Shaping an antibody Fv against a PepSY domain protein

The target is a PepSY domain-containing protein from Alphaproteobacteria, with this sequence: MRTLFAAAVVAALTLTAAPQAFASGVTLTPETEAAIRTKLTAEGYDVSKIKTEDGLYEAYVRTKDGKKQELFLDQTLTVVRTKTQN

The binder is an antibody Fv that starts as: VH: EVQLLESGGGLVQPGGSLRLSCAASGFTFSRYGMNWVRQAPGKGLEWVSSILGDGSTTYYADSVKGRFTISRDNSKNTLYLQMNSLRAEDTAVYYCAGGGSGDPGPVWGQGTTVTVSS VL: DIQMTQSPSSLSASVGDRVTITCRSSQRIAVFLNWYQQKPGKAPKLLIFVASKLQSGVPSRFRGSGSETDFTLTISGLQPEDSATYYCQQSLIHPLTFGGGTKVEIK

Computed backbone of the complex, before any changes:
């Protein structure tokens, strides 16, 4: 049987891990959140919130000139898409 | 299944032009940035160009700036590389890469060969 | 630009061996490093991302470690199908840059 979770792990699962609803794409952990914040802060963004959306990390940021943006990052923590809010 | 398929390679003289295409399937193309990466015969990987999901932002290696143009048509799920003023050192297999995140993660096509020779 | 220096450029090892490949960046890149495997005549394939995270479907004998400037890919219990060239790549800033590659051959 197919199994669901982002995931993760195994085998799919030679352990036959309990099937989970996988978040498709990426998993947000304190570790990955911290890495994303470090990267974006070093690039000059003020990071307010990080979540997942549509299989990507989504960071809500403010630029140095005050504009709000959403930055989307893939599992390698590479920005793959942007969206300007204002 | 996530797939990328390059086409458009061939033999061209120095100074000539080619346009490469990369057909994408199995994922929502417009969500993801895409890349061209090349590999000269017997050599390592060299990043060439990147484009964000909506096409608004592009990046180029210094070795190709002004000669190559990356673009995408999200309605056709296709990535392009317009190569002008080709030089012998542009001879390589050209890969498109990107798409997906998680399982599967970003993938690579099988490449298309560009040969620039008199 | 961030230069990535890979070592060794090639190595030969026996099935079952532990193999270590190093990658050094010219600037601090935190954990923004990927490892790719390329078999002859094939496209590269993502093995490791964010320095240490294993891509789905990659055998657990592959392990990535390191941060900042010094990174290591380790293959514990080398198998015949691991004969390939391995590349590191930094993903922190453009231009994206690859190491020169490490060719792993089976004795």
């Amino acid at each position: 049987m197919r199994t669901l979770f982002a995931a993760a792990v195994v085998a799919a699962l030679t352990l036959t891990a309990a099937p989970q609803a996988f978040a498709s794409g990426v998993t947000l952990t304190p570790e990955t959140e911290a890495a994303i914040r470090t990267k974006l802060t070093a690039e000059g963004y003020d990071v307010s919130k990080i979540k997942t959306e549509d299989g990507l990390y989504e960071a809500y940021v403010r630029t140095k000139d005050g504009k709000k943006q959403e930055l989307f990052l893939d599992q390698t923590l590479t920005v793959v898409r942007t969206k300007t809010q204002n | 299944e996530v797939q990328l398929l390059e086409s458009g390679g061939g033999l061209v003289q120095p100074g000539g032009s080619l346009r490469l295409s990369c057909a994408a399937s199995g994922f929502t193309f417009s969500r993801y940035g895409m890349n061209w990466v090349r590999q000269a015969p017997g050599k390592g990987l060299e990043w060439v160009s990147s484009i964000l999901g909506d096409g608004s932002t592009t990046y180029y290696a210094d070795s190709v700036k002004g000669r190559f143009t990356i673009s995408r048509d999200n309605s056709k799920n296709t990535l392009y590389l317009q190569m002008n003023s080709l030089r012998a050192e542009d001879t390589a297999v050209y890969y498109c890469a990107g798409g997906g995140s998680g399982d599967p993660g970003p993938v690579w096509g099988q490449g298309t060969t560009v040969t620039v020779s008199s | 630009d961030i230069q990535m220096t890979q070592s060794p450029s090639s190595l030969s090892a026996s099935v079952g061996d532990r193999v270590t490949i190093t990658c050094r960046s010219s600037q601090r890149i935190a954990v923004f490093l990927n490892w790719y495997q390329q078999k002859p005549g094939k496209a590269p394939k993502l093995l490791i991302f964010v320095a240490s995270k294993l891509q789905s479907g990659v055998p657990s004998r592959f392990r990535g470690s390191g941060s900042e400037t010094d990174f290591t890919l380790t293959i514990s219990g080398l198998q015949p199908e691991d004969s390939a060239t391995y590349y590191c790549q930094q993903s922190l800033i453009h231009p994206l840059t690859f190491g020169g590659g490490t060719k792993v051959e089976i004795k």

The site includes a stretch of strand and loop from Asp74 to Thr82, neighboring Asp54 and Leu56, and a helix bearing Ala35, Thr38, Lys39 and Ala42. Numbering is sequential along each chain. Binder residues are always marked heavy-chain or light-chain, and unmarked residues are the target's. Every complex here is a computed model, and every outcome is a prediction rather than a measurement.

The starting Fv is the first working design, the best so far, against which each variant is judged. Binding with threonine in place of heavy-chain Ser101 and tryptophan in place of light-chain Phe32 is predicted to worsen sharply. The serine touches Asp74 and hydrogen-bonds to the Gln75 backbone, whereas threonine finds no lasting partner. The tryptophan leaves Lys39 and reaches Thr32, Tyr57 and Gln75 in a different binding orientation. Neither swap is kept.

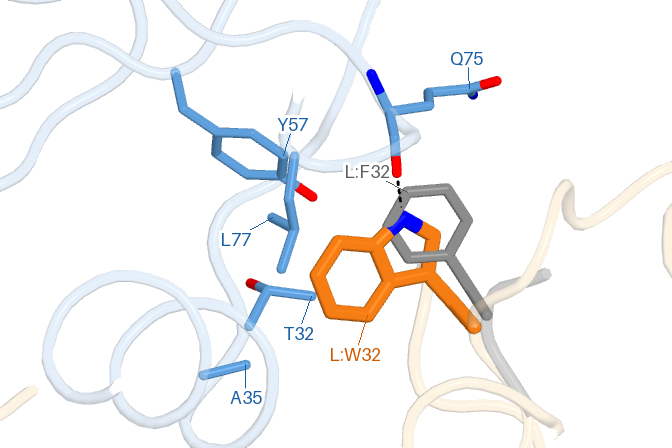
Tryptophan (orange) in place of light-chain Phe32 (gray), with target Thr32, Ala35, Tyr57, Gln75 and Leu77 (blue) and the old binder laid onto the new pose. The close-ups each come from a single predicted structure, whose polar contacts are dashed; the description keeps to bonds found in a majority of the models.

If tryptophan goes in place of heavy-chain Arg31 and leucine in place of light-chain Phe32, binding is expected to go up. The tryptophan gives up a salt bridge to Asp54 but still lies against Asp54 and Arg81, and removing a positive charge beside Arg81 may help. The leucine retains Lys39 and Leu77 while losing Ala35. Both swaps enter the working design, their separate effects unknown.

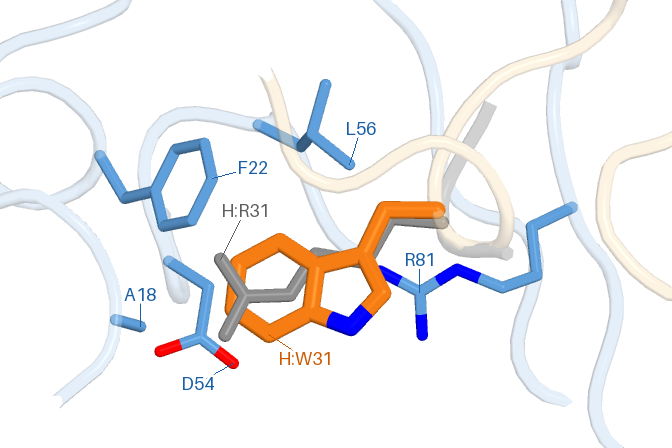
Tryptophan in place of heavy-chain Arg31, with Asp54, Leu56 and Arg81.

Where serine stands in place of heavy-chain Gly102 and arginine in place of light-chain Phe49, predicted affinity slips. The arginine adds a hydrogen bond to the Gln75 backbone, but the bonds that Gln75 makes with the glycine, heavy-chain Ser101 and light-chain Gln55 disappear. The trade seems a poor one, and the variant is dropped.

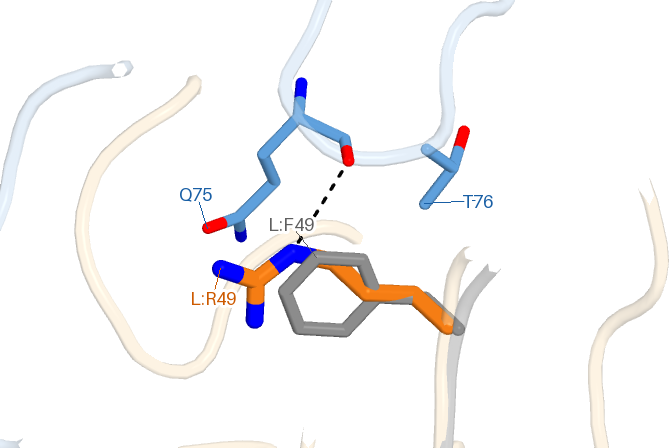
Arginine in place of light-chain Phe49, with Gln75 and Thr76.

Modeled binding with leucine in place of heavy-chain Tyr32 and isoleucine in place of heavy-chain Gly105 worsens greatly. The tyrosine rests on Leu56 and the glycine grazes Gln75, but neither replacement holds a contact. The Fv shifts, losing hydrogen bonds to Arg81 and Gln75, and the working design stands.

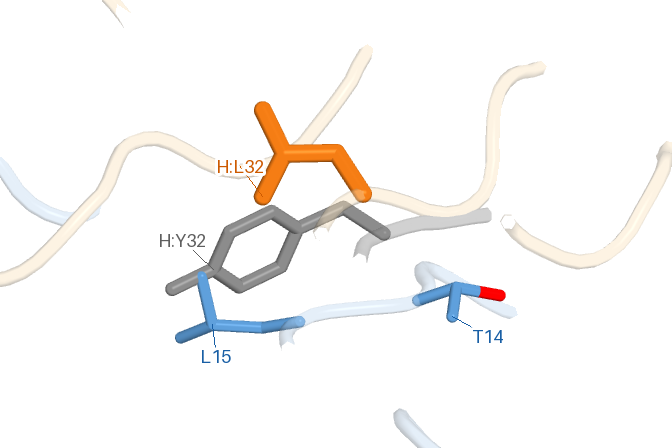
Leucine in place of heavy-chain Tyr32, with Thr14 and Leu15 and the old binder overlaid on the new pose.

If aspartate goes in place of heavy-chain Leu52 and lysine in place of heavy-chain Gly53, binding is predicted to go down steeply. The leucine's hydrophobic contact with Val79 and Val80 vanishes, as does the glycine's backbone hydrogen bond with Val80. The lysine leans on Val80 and Arg81 in a shifted complex. Charged groups probably suit these valines poorly, and both swaps are discarded.

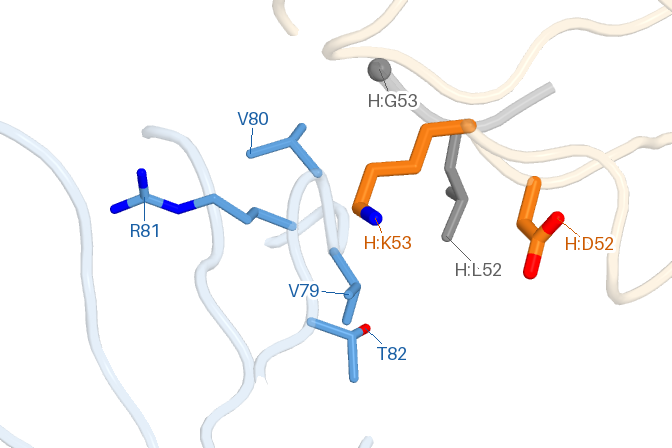
Aspartate and lysine in place of heavy-chain Leu52 and Gly53, with Val79 through Thr82.

Where arginine returns in place of heavy-chain Trp31 and threonine stands in place of heavy-chain Leu52, computed affinity falls. The arginine bonds to the Asp54 backbone but lacks tryptophan's hold on Arg81, and the shorter threonine reaches Val80 without Val79. Either loss could matter, and the working design is unchanged.

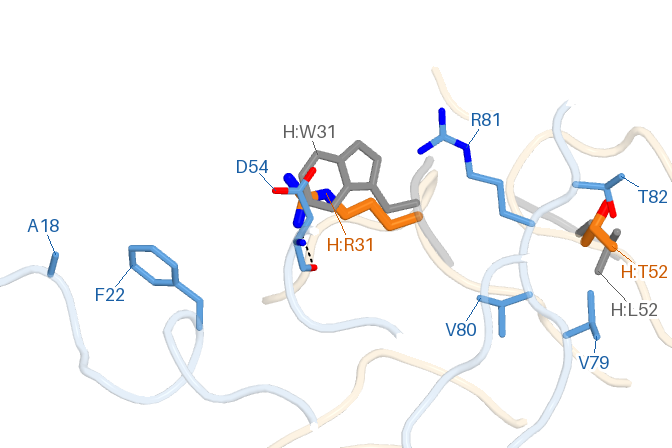
Arginine and threonine in place of heavy-chain Trp31 and Leu52, with Asp54, Val79, Val80 and Arg81.

Binding with tyrosine in place of both heavy-chain Ser101 and light-chain Leu32 is expected to worsen markedly. The light-chain tyrosine bonds to the backbone of Ala35 and Ile36, but the heavy-chain one abandons Asp74 and Gln75 for Gln20. The Fv moves and sheds contacts with Asp54, Leu56 and Arg81, which the new bonds apparently cannot repay. Neither swap stays.

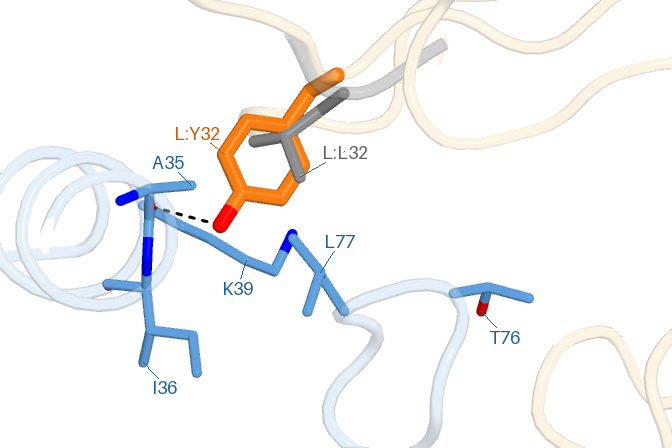
Tyrosine in place of light-chain Leu32, with Ala35, Ile36, Lys39 and Leu77.

If tyrosine in place of heavy-chain Ser101 is paired with glutamine in place of light-chain Asn34, predicted binding goes down. The tyrosine makes no stable contact, the glutamine only brushes Thr76 where asparagine sits against it, and heavy-chain Gly102 loses its bond to Gln75. A large ring seems unable to do the serine's job, and the pair is set aside.

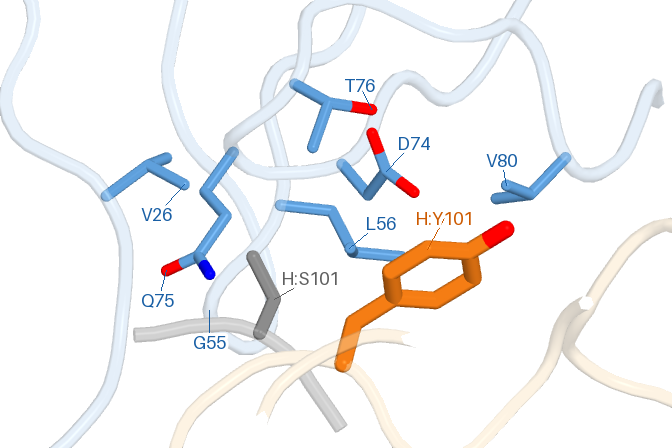
Tyrosine in place of heavy-chain Ser101, with Asp74, Gln75 and Thr76.

Where serine stands in place of heavy-chain Gly53 and leucine in place of heavy-chain Gly102, modeled affinity drops a long way. The serine preserves the backbone bond with Val80 and adds one from its hydroxyl, but the leucine loses glycine's bond to Gln75. Contacts with Asp54, Leu56 and Arg81 go as the Fv shifts, perhaps because these loops need glycine's compactness or flexibility. Both glycines remain.

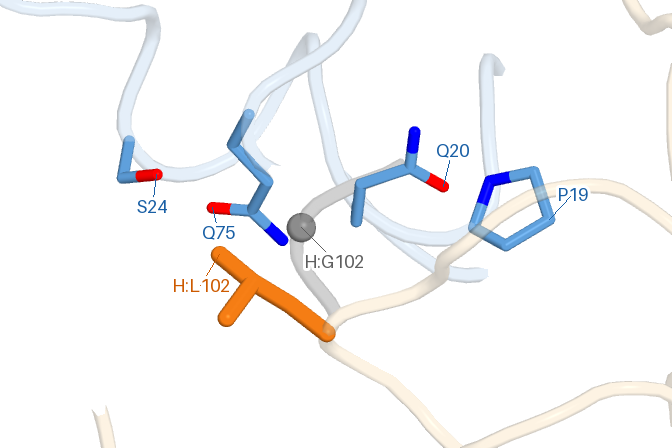
Leucine in place of heavy-chain Gly102, with Pro19, Gln20, Ser24 and Gln75 and the old binder overlaid on the new pose.

Binding with lysine in place of heavy-chain Leu52 and aspartate in place of light-chain Leu32 is predicted to worsen severely. No reliable arrangement of the complex emerges, so the new contacts are unknown. The leucines cover Val79, Val80 and Leu77, where burying a charge is likely to be costly, and they stay in the working design.

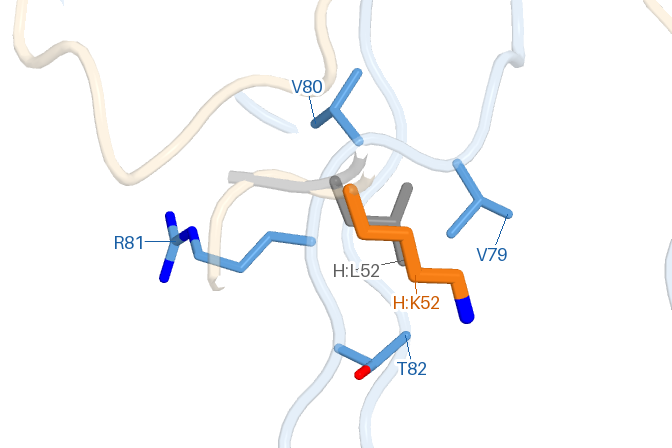
Lysine in place of heavy-chain Leu52, laid onto the earlier design's pose, with Val79 through Thr82.

If histidine goes in place of heavy-chain Leu52 and serine in place of heavy-chain Gly105, binding is computed to go down. The histidine keeps Val79 and bonds to Thr82 but releases Val80, while the serine lacks even glycine's light touch on Gln75. Hydrogen bonds to Arg81 and Gln75 also disappear elsewhere, and the variant is dropped.

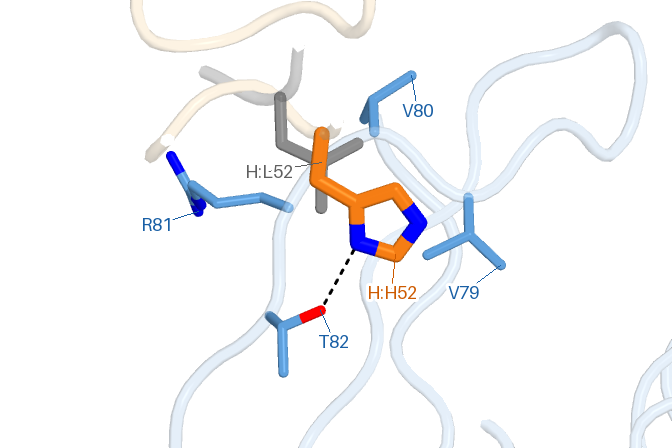
Histidine in place of heavy-chain Leu52, with Val79 through Thr82.

Where valine stands in place of light-chain Leu32 and leucine in place of light-chain Phe49, predicted affinity slips badly. The valine keeps Lys39 but misses Leu77, and the leucine keeps Gln75 but misses Thr76, which light-chain Val50 also loses. The smaller side chains probably leave this target loop too thinly covered. Neither is adopted.

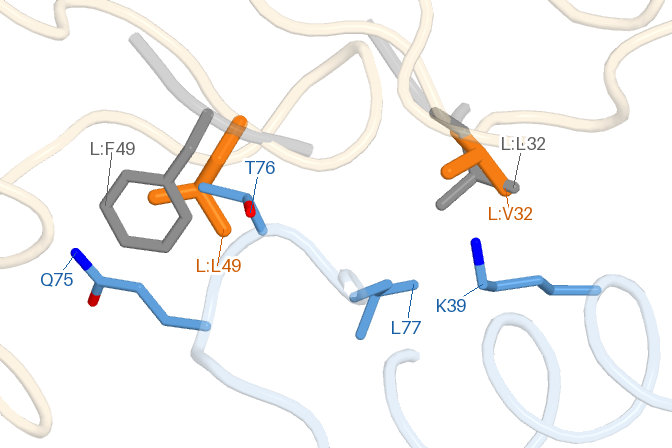
Valine and leucine in place of light-chain Leu32 and Phe49, with Lys39, Gln75, Thr76 and Leu77.

Binding with arginine in place of heavy-chain Trp31 and valine in place of heavy-chain Asp103 is expected to hold about level. The arginine trades tryptophan's packing for a bond to the Asp54 backbone and brings its charge near Arg81. Neither aspartate nor valine steadily touches the target. Contacts with Asp74 and Gln75 are lost elsewhere, so the interface does not explain the even result. The working design stands.

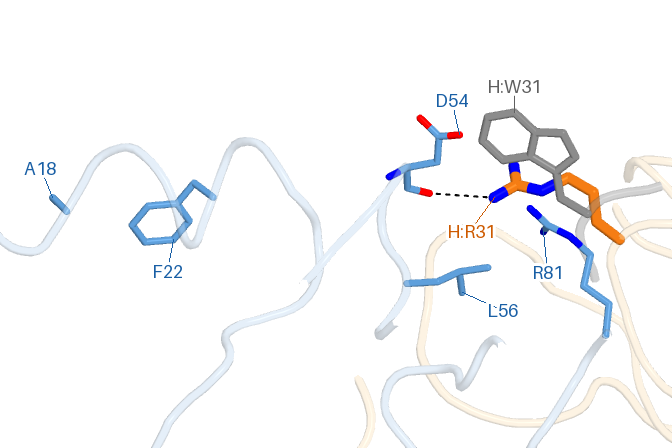
Arginine in place of heavy-chain Trp31, with Asp54, Leu56 and Arg81.

If arginine in place of heavy-chain Trp31 comes with phenylalanine in place of light-chain Leu92, modeled binding goes up. This time the arginine retains the contacts with Asp54 and Arg81. Whereas the leucine touches only Lys39, the phenylalanine spreads across Thr38, Lys39 and Ala42, and its backbone bonds to Lys39. Other light-chain residues gain Ala35, Glu43 and Thr76. Fuller coverage of the helix is a plausible cause, and both swaps are carried forward.

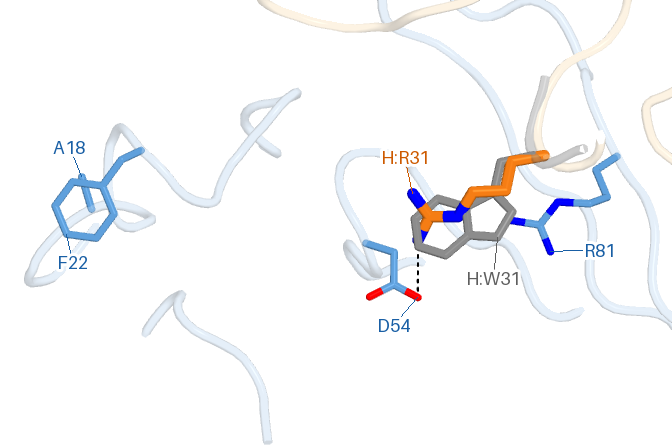
Arginine in place of heavy-chain Trp31, with Ala18, Phe22, Asp54 and Arg81.

Where tryptophan stands in place of heavy-chain Tyr32 and leucine in place of heavy-chain Gly102, computed affinity slips. The tryptophan meets Leu56 just as tyrosine does, while the leucine exchanges glycine's hydrogen bond to Gln75 for contact with Gly55. That lost bond may be the cost, and neither swap is kept.

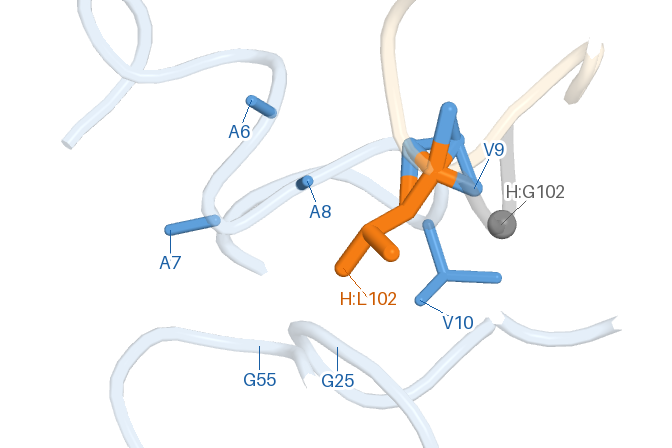
Leucine in place of heavy-chain Gly102, with Ala6 through Val10, Gly25 and Gly55 and the old binder overlaid on the new pose.

Predicted binding with valine in place of heavy-chain Leu52 and tryptophan in place of heavy-chain Ser101 worsens greatly. The leucine here spans Val79, Val80 and Arg81, but valine reaches only Val80. The tryptophan lies along Asp74, Gln75 and Thr76 without serine's hydrogen bond, and heavy-chain Arg31 loses its bond to Arg81. The variant is set aside.

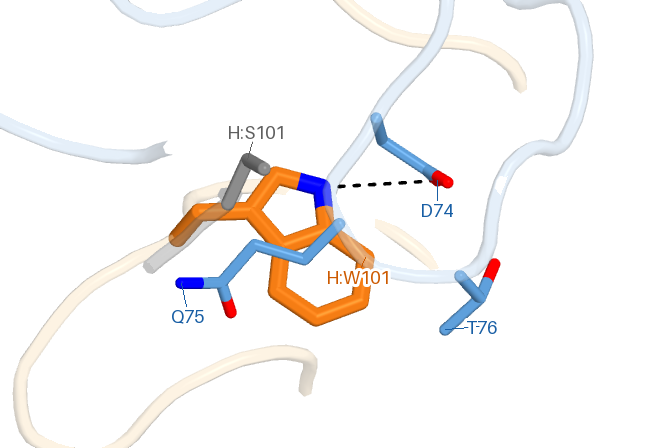
Tryptophan in place of heavy-chain Ser101, with Asp74, Gln75 and Thr76 and the old binder overlaid on the new pose.

If proline goes in place of heavy-chain Ser50 and histidine in place of light-chain Asn34, binding is expected to go up. The histidine keeps asparagine's contact with Thr76 and adds a hydrogen bond to its backbone, which may outweigh packing lost elsewhere on Thr76 and Glu43. Neither serine nor proline has a steady target partner, so any effect there is presumably indirect. Both swaps join the working design.

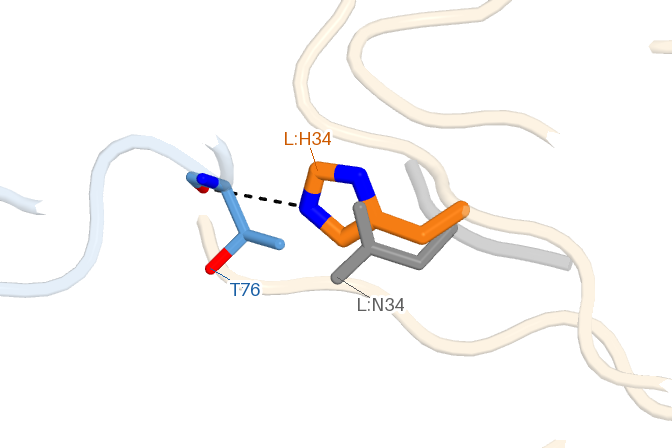
Histidine in place of light-chain Asn34, with Thr76.

Where serine stands in place of heavy-chain Gly53 and tryptophan in place of light-chain His34, modeled affinity falls steeply. The serine touches Arg81 but loses the backbone bond with Val80, and the tryptophan covers Thr76 and Leu77 without histidine's hydrogen bond. The Fv shifts, possibly to accommodate the added bulk, and bonds to Gln75 and Arg81 break. Neither swap is retained.

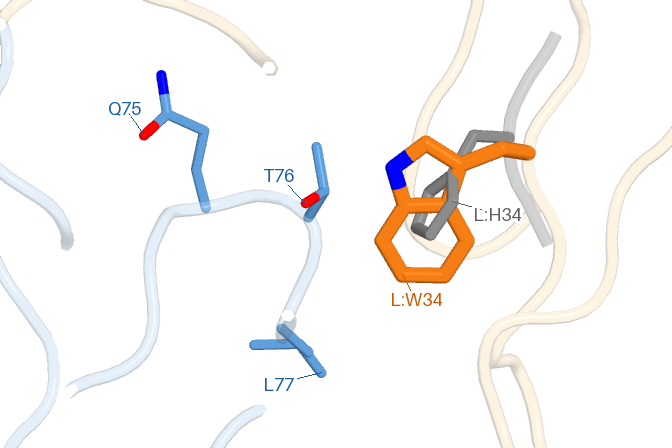
Tryptophan in place of light-chain His34, with Gln75, Thr76 and Leu77.

The best design overall has proline in place of heavy-chain Ser50, with leucine, histidine and phenylalanine in place of light-chain Phe32, Asn34 and Leu92. Heavy-chain Arg31 ends as it begins. This design is predicted to bind far better than the starting Fv, and its interface is modeled with confidence.

Its sequence is: VH: EVQLLESGGGLVQPGGSLRLSCAASGFTFSRYGMNWVRQAPGKGLEWVSPILGDGSTTYYADSVKGRFTISRDNSKNTLYLQMNSLRAEDTAVYYCAGGGSGDPGPVWGQGTTVTVSS VL: DIQMTQSPSSLSASVGDRVTITCRSSQRIAVLLHWYQQKPGKAPKLLIFVASKLQSGVPSRFRGSGSETDFTLTISGLQPEDSATYYCQQSFIHPLTFGGGTKVEIK

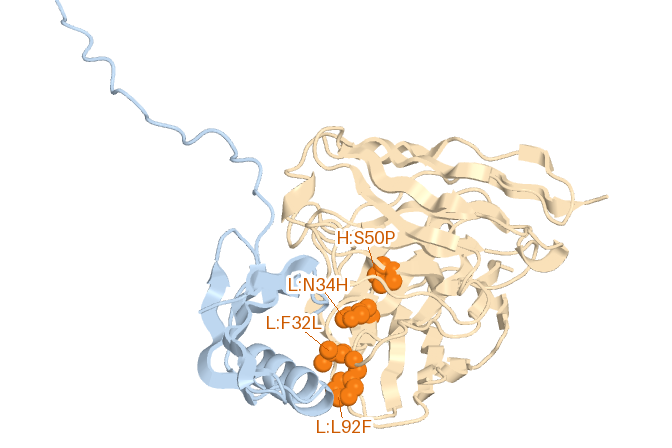
The whole final complex, with the target pale blue, the binder pale orange and the side chains that differ from the start as orange spheres.

The predictions favor a binder that preserves the heavy chain's hold on the stretch from Asp74 to Arg81 while the light chain covers Thr76, Leu77 and the helix. Because the swaps come in pairs, each single-position preference is an inference. Heavy-chain Leu52 supplies hydrophobic reach across Val79 and Val80, and heavy-chain Tyr32 sets a ring on Leu56. The small heavy-chain residues Gly33 and Gly53 hydrogen-bond to Val80, as heavy-chain Ser101 and Gly102 do to Gln75. Heavy-chain position 31 accepts either arginine or tryptophan.

On the light chain, the models favor a mid-sized hydrophobic leucine at position 32 against Lys39 and Leu77, histidine at 34 bonding to Thr76, phenylalanine at 49 against Gln75, and phenylalanine at 92 along the helix. They disfavor charge against the valines, shorter side chains that uncover Val79 or Leu77, and added bulk at heavy-chain positions 53, 101, 102 and 105. A new local contact seldom pays in these predictions when it comes with lost hydrogen bonds to Gln75, Val80 or Arg81.